# Antibody substitutions against an Actinomycetes DUF3024 domain-containing protein

The most distinctive residue at this site is a loop phenylalanine, which three side chains of the starting antibody lean against. It belongs to the target, a DUF3024 domain-containing protein from Actinomycetes. All structures and binding effects here are computed, so experiments might show something different.

Target: MAAIPELALRQIERWCAQRVPEHLQDRIRVECRPRGRAVTIVELRAPWSPQAGPDWSEQKIAQLRFDEFGIWSVWWADRNGKWLSYPDAPVASTPPALLAEIDRNPGGVFWG

Starting antibody Fv: VH: EVTLKESGPALVKPTQTLTLTCTFSGFPFDDEDIELGWIRQPPGKALEWLANIWASDQKKYNPSLKNRLTISKDTSKNQVVLTMTNMDPVDTATYYCARRINKRIDVWGQGTMVTVSS VL: DIQMTQSPSSLSASVGDRVTITCLASEDILILVAWYQQKPGKAPKLLIYAADELESGVPSRFSGSGSGTDYTLTISSLQPEDFATYYCQQNVKYPLTFGGGTKVEIK

Predicted structure:
């Protein structure tokens, strides 16, 4: 099985870096976390007050998966954190079409 | 061993509703990489996909059949059910239950012939 | 919808012949094509998936190839048991669609 292509990983990383304007990054961040053949995209939010403690909250946004045939797919997380696909989710040989799908946010499944 | 078995009426009158049941065995239906669904084939003609269902209860239907199709599952009975309304003689076909896994249909039922006639 | 155009619609060949069946998709299907064999009165059987992957238990005389919109199924040395109709199917988007079929008759 082929590892995630480095160019594809860079495309995902660049997309994540562009989600939040620089002046908001002290409150909101979007990170990509590669692990094996998947890249998980999470949203982090700074604590809403000093009373909430120092830890940033995390929310699963999407997971991009690279399969044995070189095809990418996109998955969303339900309220229990389980990864689900949806019937009309596109597949592609490179990440940009799937990143655009996350931005399109069908049915609000990625960004609540 | 993975098996799929279709059951339902062999004869349906025009305008009636067809209900077909697929009883599956040999695998758990709890993985989102597995779809169960229905494909039909009119005599001497090509295969036509009808509907698929996922363990999460997500569903997809062939848009050419509009609101005529309903797919559902009963996991306690290992069953997937297709309902097709307003049957017409052109709907005469063999109806197959099918399992789709990893972007291919790897298991088919034996099929059940449904004739729509007055 | 993705239209799958399969050719020829039928052919006759002798045992031992090399047979090639083609399938043209109306848009790029990313090698996500499957090929099925159907004998008279029987359900279809998976032969090949992901364009060139042979399903377990399928004889090695069957092979697949292609990319983009153009795909082929090849039987390198036709056997009497290969009398059947063959279908291609795209697996990239819904609705899932099949080619019109190719009937292979043994002389």
């Amino acid at each position: 099985m082929a590892a995630i292509p480095e160019l594809a990983l860079r495309q995902i990383e660049r997309w994540c870096a562009q989600r939040v304007p620089e002046h908001l990054q002290d409150r909101i961040r979007v990170e990509c976390r590669p692990r094996g053949r998947a890249v998980t995209i999470v949203e982090l939010r700074a604590p809403w007050s000093p009373q909430a403690g120092p830890d940033w909250s995390e929310q699963k946004i999407a997971q991009l998966r690279f399969d044995e045939f070189g095809i990418w797919s996109v998955w969303w997380a339900d309220r229990n954190g389980k990864w689900l696909s949806y019937p009309d989710a596109p597949v592609a040989s490179t990440p940009p079409a799937l990143l655009a799908e996350i931005d399109r946010n069908p049915g609000g499944v990625f960004w609540g | 061993e993975v098996t799929l078995k279709e059951s339902g009426p062999a004869l349906v009158k025009p305008t009636q509703t067809l209900t077909l049941t697929c009883t599956f065995s040999g695998f758990p239906f709890d993985d989102e990489d597995i779809e169960l669904g229905w494909i039909r084939q009119p005599p001497g003609k090509a295969l036509e996909w009808l509907a698929n269902i996922w363990a999460s209860d997500q569903k997809k239907y062939n848009p050419s059949l509009k609101n005529r199709l309903t797919i559902s599952k009963d996991t306690s009975k290992n069953q997937v059910v297709l309902t097709m309304t307003n049957m017409d003689p052109v709907d005469t076909a063999t109806y197959y239950c099918a399992r789709r896994i990893n972007k291919r249909i790897d298991v088919w039922g034996q099929g059940t012939m449904v004739t729509v006639s007055s | 919808d993705i239209q799958m155009t399969q050719s020829p619609s039928s052919l006759s060949a002798s045992v031992g012949d090399r047979v090639t069946i083609t399938c043209l998709a109306s848009e790029d299907i990313l090698i996500l094509v499957a090929w099925y064999q159907q004998k008279p009165g029987k359900a279809p059987k998976l032969l090949i998936y992901a364009a060139d992957e042979l399903e377990s238990g399928v004889p090695s005389r069957f092979s697949g190839s292609g990319s983009g919109t153009d795909y082929t199924l090849t039987i390198s040395s036709l056997q009497p048991e290969d009398f059947a109709t063959y279908y291609c199917q795209q697996n990239v988007k819904y609705p899932l669609t099949f080619g019109g079929g190719t009937k292979v008759e043994i002389k």

HC and LC mark the antibody's heavy and light chains, each numbered sequentially.

## 1. HC positions 58 and 59

Changing Q to R at position 58 and K to R at position 59, both in CDR-H2, gives a predicted loss. HC Q58 hydrogen-bonds to the backbone of target S85 and rests against Y86 and P87, while HC K59 only grazes P87. The mutant cannot be placed reliably, and neither substitution can be singled out.

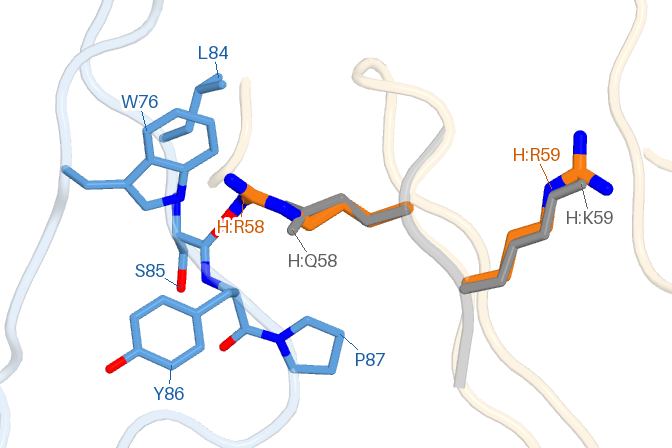
HC Q to R at position 58 and K to R at position 59 near target S85, Y86 and P87, with old side chains gray, new ones orange and target residues blue. Only one of the repeated predictions is pictured each time, with dashes for its possible hydrogen bonds; the description keeps to bonds found in a majority of the models.

## 2. HC position 60

With K to W at position 60 in CDR-H2, the antibody is far less likely to bind, by the model. HC K60 lies against target P87 and forms a salt bridge with D88. No dependable complex emerges, plausibly because tryptophan cannot supply that charge pairing.

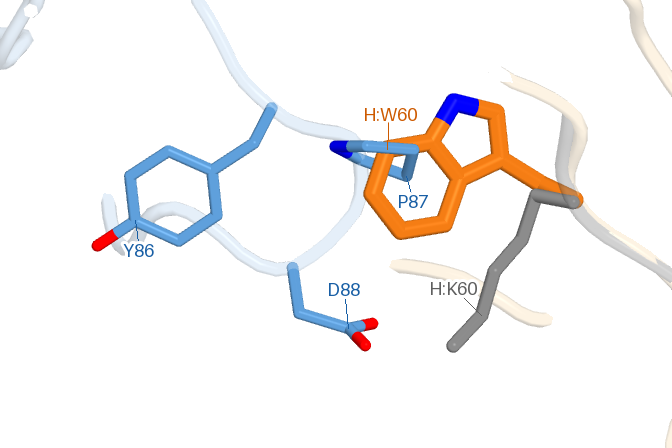
HC K to W at position 60, overlaid on the earlier design's pose beside target P87 and D88.

## 3. LC position 49

The framework substitution Y to I at position 49 brings a large predicted loss. LC Y49 sits against target F69, the loop phenylalanine. The mutant's placement is uncertain, but a branched aliphatic side chain may be a poor replacement for ring-to-ring contact.

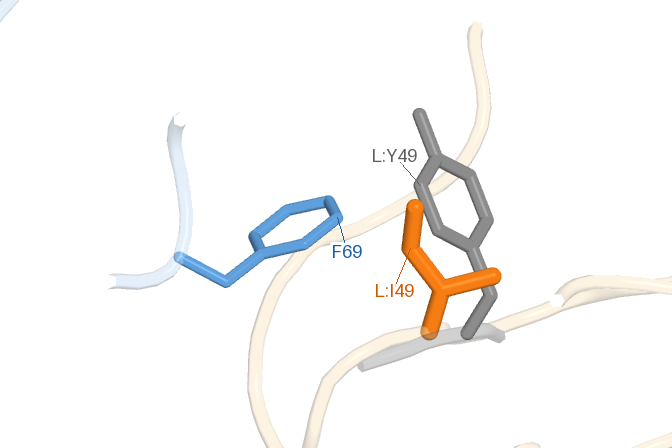
LC Y to I at position 49 beside target F69.

## 4. HC position 60 and LC position 49

Pairing HC K to Y at position 60 with LC Y to R at position 49 produces a large predicted loss. This removes both the lysine that pairs with target D88 and the ring that meets target F69. Either could explain why the model finds no convincing arrangement.

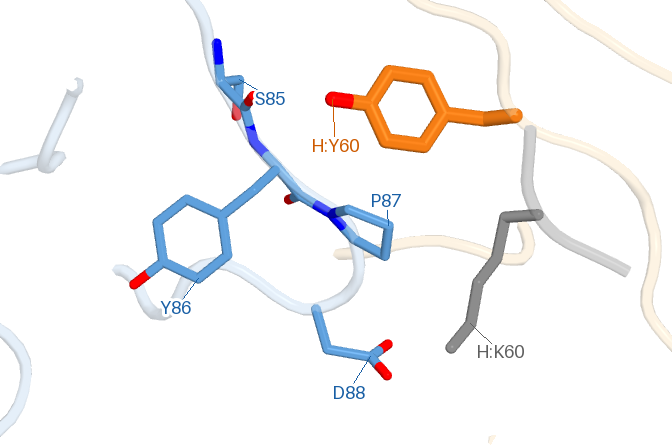
HC K to Y at position 60 near target P87 and D88.

## 5. HC positions 32 and 54

A mutant with E to K at position 32 (CDR-H1) and W to T at position 54 (CDR-H2) is much less likely to bind, by the model. HC E32 contacts target W75 and L84, and HC W54 covers target P87. The new interface is unresolved, and the cause could be the reversed charge, the missing ring or both.

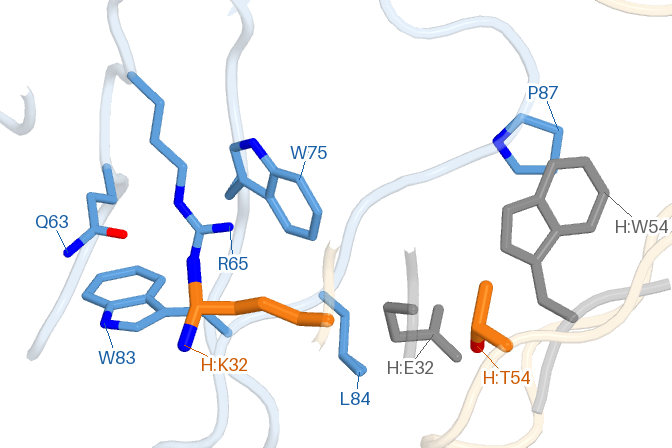
HC E to K at position 32 and W to T at position 54, with target W75, L84 and P87.

## 6. LC position 53

Changing E to R at position 53 in CDR-L2 gives a predicted gain. LC E53 simply rests on target F69. Arginine keeps that contact and adds a salt bridge to target E68 and a hydrogen bond to its backbone, so a long, positive side chain seems to suit this acidic spot. This mutant becomes the best design so far.

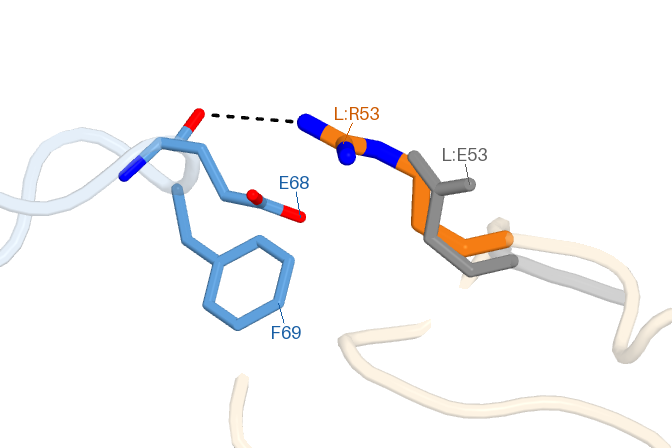
LC E to R at position 53 beside target E68 and F69.

## 7. LC position 32

In CDR-L1, L to D at position 32 leads to a large predicted loss. LC L32 makes a hydrophobic contact with I71, on a target strand. The mutant has no trustworthy docking, perhaps because burying a carboxylate against isoleucine is costly.

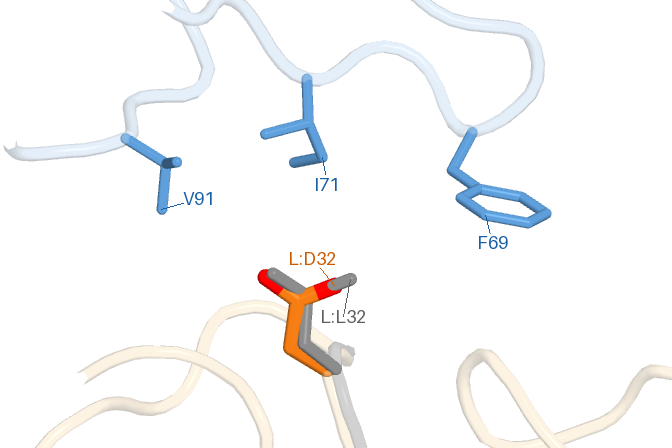
LC L to D at position 32, overlaid on the earlier design's pose near target F69, I71 and V91.

## 8. LC position 32

With L to Y at position 32, the design is far less likely to bind, by the model. Again no clear complex forms once the leucine touching target I71 is gone. Taken with the aspartate result, this suggests a need for a moderately sized, nonpolar side chain.

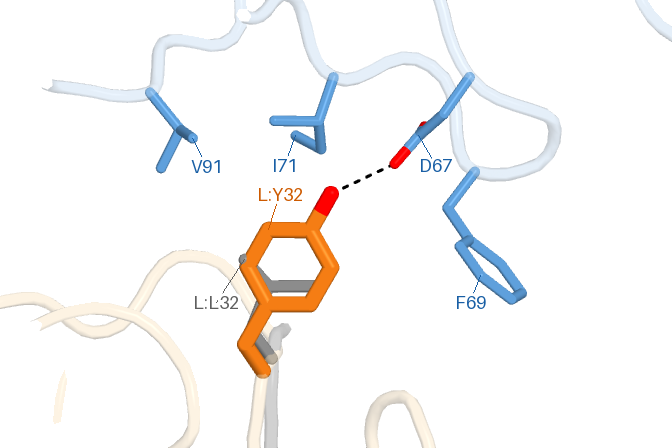
LC L to Y at position 32 near target D67, F69 and I71.

## 9. HC position 102

Substituting N to Y at position 102 in CDR-H3 yields a predicted loss. HC N102 only brushes target F69, and tyrosine finds no lasting partner. The cost may be indirect, since LC L32 loses target I71 and LC R53 loses its hydrogen bond to the target E68 backbone.

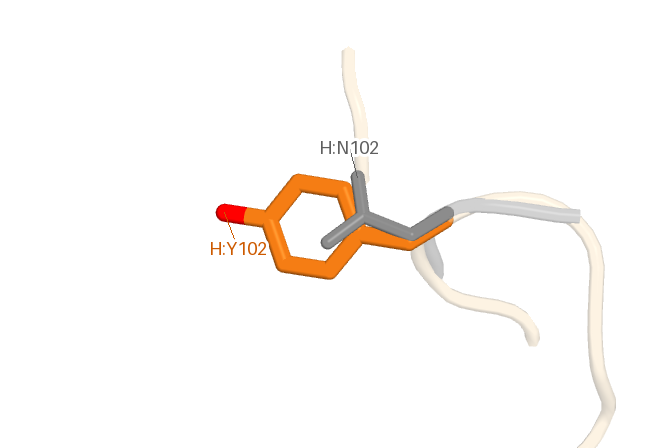
HC N to Y at position 102, with no target residue near enough to draw.

## 10. LC position 30

For L to N at position 30 in CDR-L1, the result is a large predicted loss. LC L30 nestles against target loop residues V91 and A92. Polar asparagine probably matches these nonpolar groups poorly, though the mutant's geometry is too uncertain to confirm it.

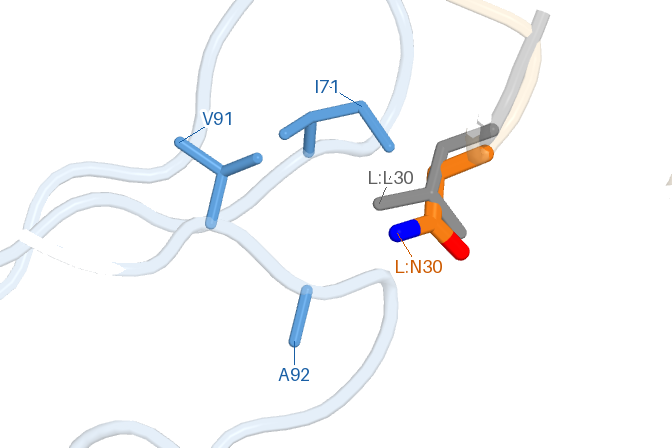
LC L to N at position 30 near target I71, V91 and A92.

## 11. HC position 103

Changing K to I at position 103 in CDR-H3 makes the antibody much less likely to bind, by the model. HC K103 hardly reaches target V91, and the mutant cannot be positioned with confidence. The contacts do not explain so large an effect.

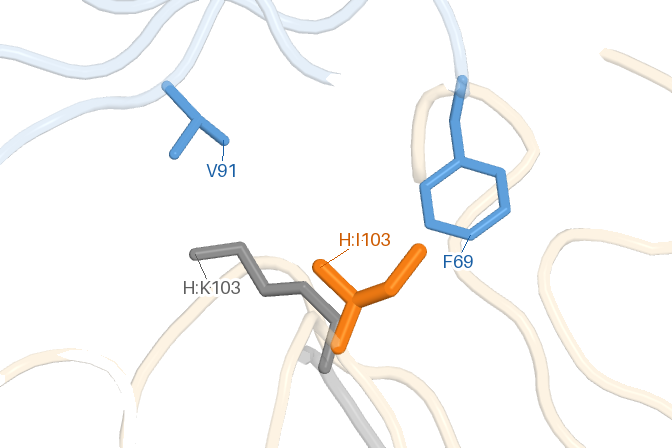
HC K to I at position 103 near target F69 and V91.

## 12. HC position 58

In CDR-H2, Q to E at position 58 causes a large predicted loss. HC Q58 touches target P87 and hydrogen-bonds to the S85 backbone, whereas the mutant has no settled placement. Glutamate has a similar shape but is charged and cannot donate a hydrogen bond, which may be the problem.

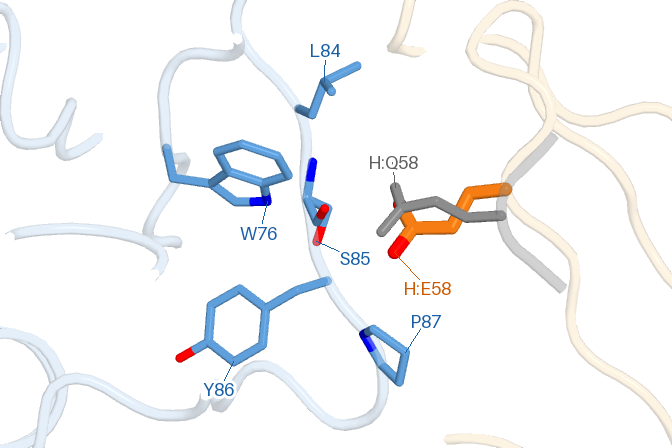
HC Q to E at position 58 near target S85, Y86 and P87.

## 13. HC position 58

On its own, Q to R at position 58 is a large predicted loss against the best design so far. No reliable interface replaces the glutamine's contacts with target S85 and P87. Since both charges fare badly, the spot appears to prefer a neutral amide of glutamine's length.

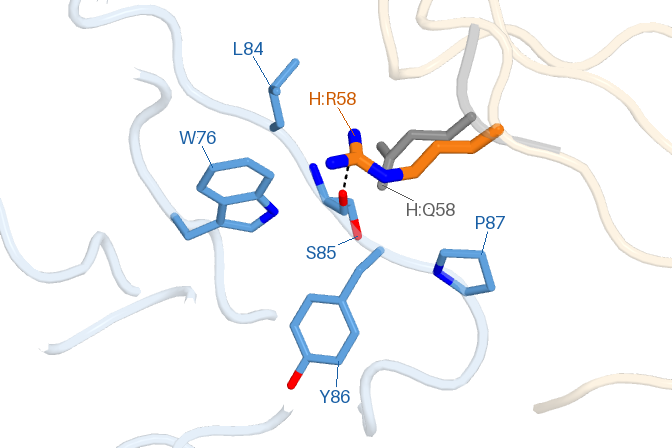
HC Q to R at position 58 near target S85, Y86 and P87.

## 14. HC positions 32 and 102

Together, E to Q at position 32 and N to L at position 102 leave the design far less likely to bind, by the model. HC Q32 only skims target L84 and S85, where glutamate lay against W75 and L84. HC L102 gives up the faint touch on target F69 and holds nothing steadily. The same two LC contacts vanish as in mutant 9, which hints at position 102 without isolating it.

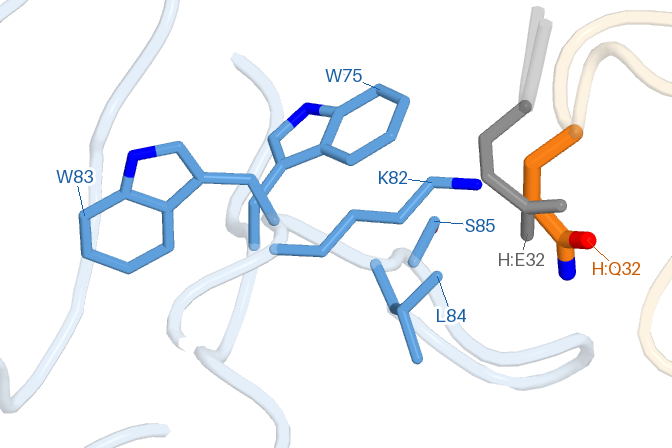
HC E to Q at position 32 near target W75, L84 and S85.

## 15. HC position 103

With K to Y at position 103, the antibody is more likely to bind, by the model. Where lysine scarcely met target V91, HC Y103 presses against both F69 and V91. Given the isoleucine result, the ring's reach and flat shape probably matter more than hydrophobicity alone. It joins LC R53 in the best design so far.

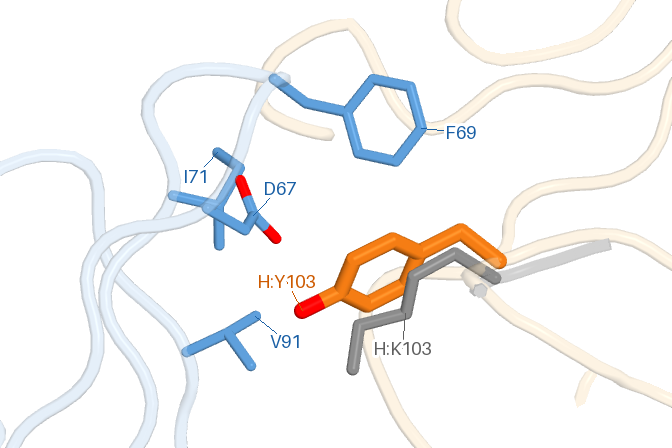
HC K to Y at position 103 near target F69, I71 and V91.

## 16. HC position 32

Shortening E to D at position 32 results in a predicted loss. HC D32 retains target W75 and L84 and adds a hydrogen bond to the S85 backbone. HC D30 also gains a backbone hydrogen bond with target K82, and HC S56 meets target L84. These added contacts leave the loss unexplained, and the best design so far keeps HC E32.

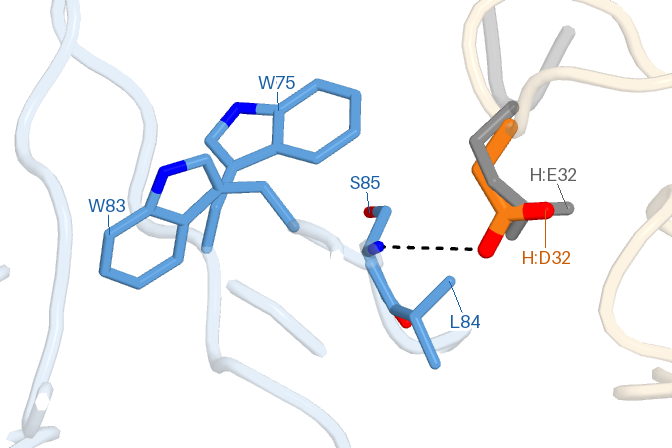
HC E to D at position 32 near target W75, L84 and S85.

## 17. HC positions 32 and 33

Combining E to D at position 32 with D to I at position 33 in CDR-H1 gives a predicted gain. The new contacts of mutant 16 return, and HC D32 also lies against target S85. LC V92 picks up target V91, while LC Y94 leaves target P87.

HC I33 only grazes target W75, as aspartate did, yet it is all that separates this mutant from the previous one. Its benefit alongside HC D32 may come from reshaping the loop or easing its crowded negative charge. Both substitutions are carried forward.

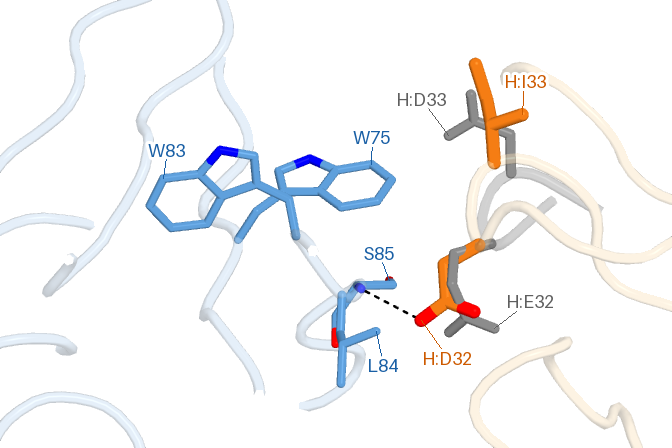
HC E to D at position 32 and D to I at position 33, near target W75, L84 and S85.

## 18. HC position 33 and LC position 92

HC I to Y at position 33 plus LC V to M at position 92 (CDR-L3) amounts to a large predicted loss. HC Y33 makes fuller contact with target W75 and LC M92 keeps target V91, but LC L32 loses target I71. The extra bulk may shift the interface, though neither substitution is tested alone.

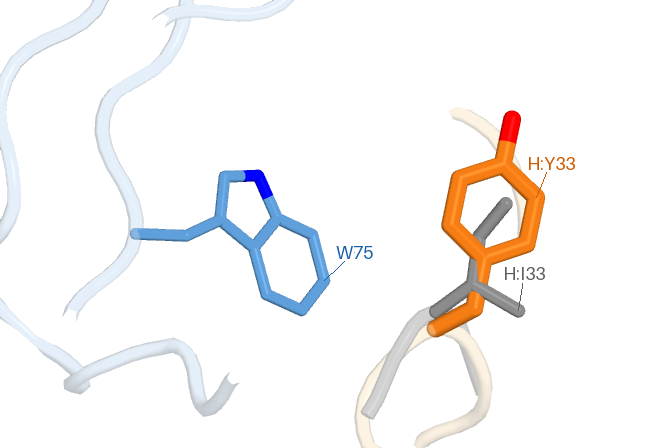
HC I to Y at position 33 beside target W75.

## What the predictions favor

The best design overall is mutant 17, a large predicted gain over the start with a confidently modelled interface. It carries LC R53 and HC D32, I33 and Y103.

Final design: VH: EVTLKESGPALVKPTQTLTLTCTFSGFPFDDDIIELGWIRQPPGKALEWLANIWASDQKKYNPSLKNRLTISKDTSKNQVVLTMTNMDPVDTATYYCARRINYRIDVWGQGTMVTVSS VL: DIQMTQSPSSLSASVGDRVTITCLASEDILILVAWYQQKPGKAPKLLIYAADRLESGVPSRFSGSGSGTDYTLTISSLQPEDFATYYCQQNVKYPLTFGGGTKVEIK

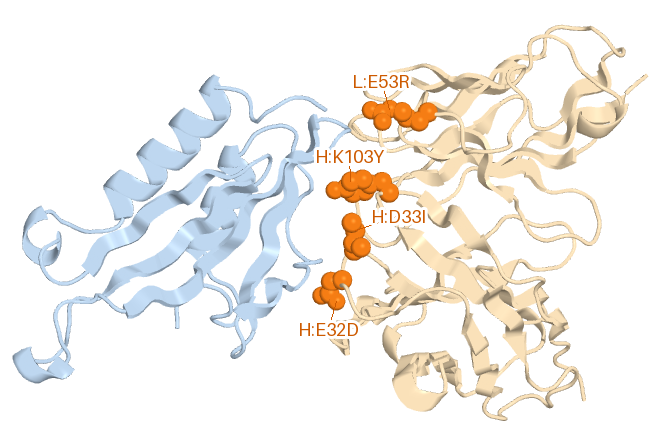
The whole final complex, with the target pale blue, the binder pale orange and side chains that differ from the start as orange spheres.

Around target F69, the predictions favor aromatic rings at LC 49 and HC 103, plus arginine at LC 53 to pair with target E68. The nonpolar patch of target I71, V91 and A92 is best served by leucines at LC 30 and 32, with LC V92 alongside.

Along the target loop from S85 to D88, they favor HC Q58 for the backbone hydrogen bond and HC K60 for the salt bridge, with HC W54 retained over target P87. Near target W75 and L84, HC D32 is favored only in company with HC I33.

They argue against a charge at HC 58, aromatics at HC 60, isoleucine at LC 49 or HC 103, polar or bulkier replacements for the LC leucines, and probably larger or more hydrophobic residues at HC 102.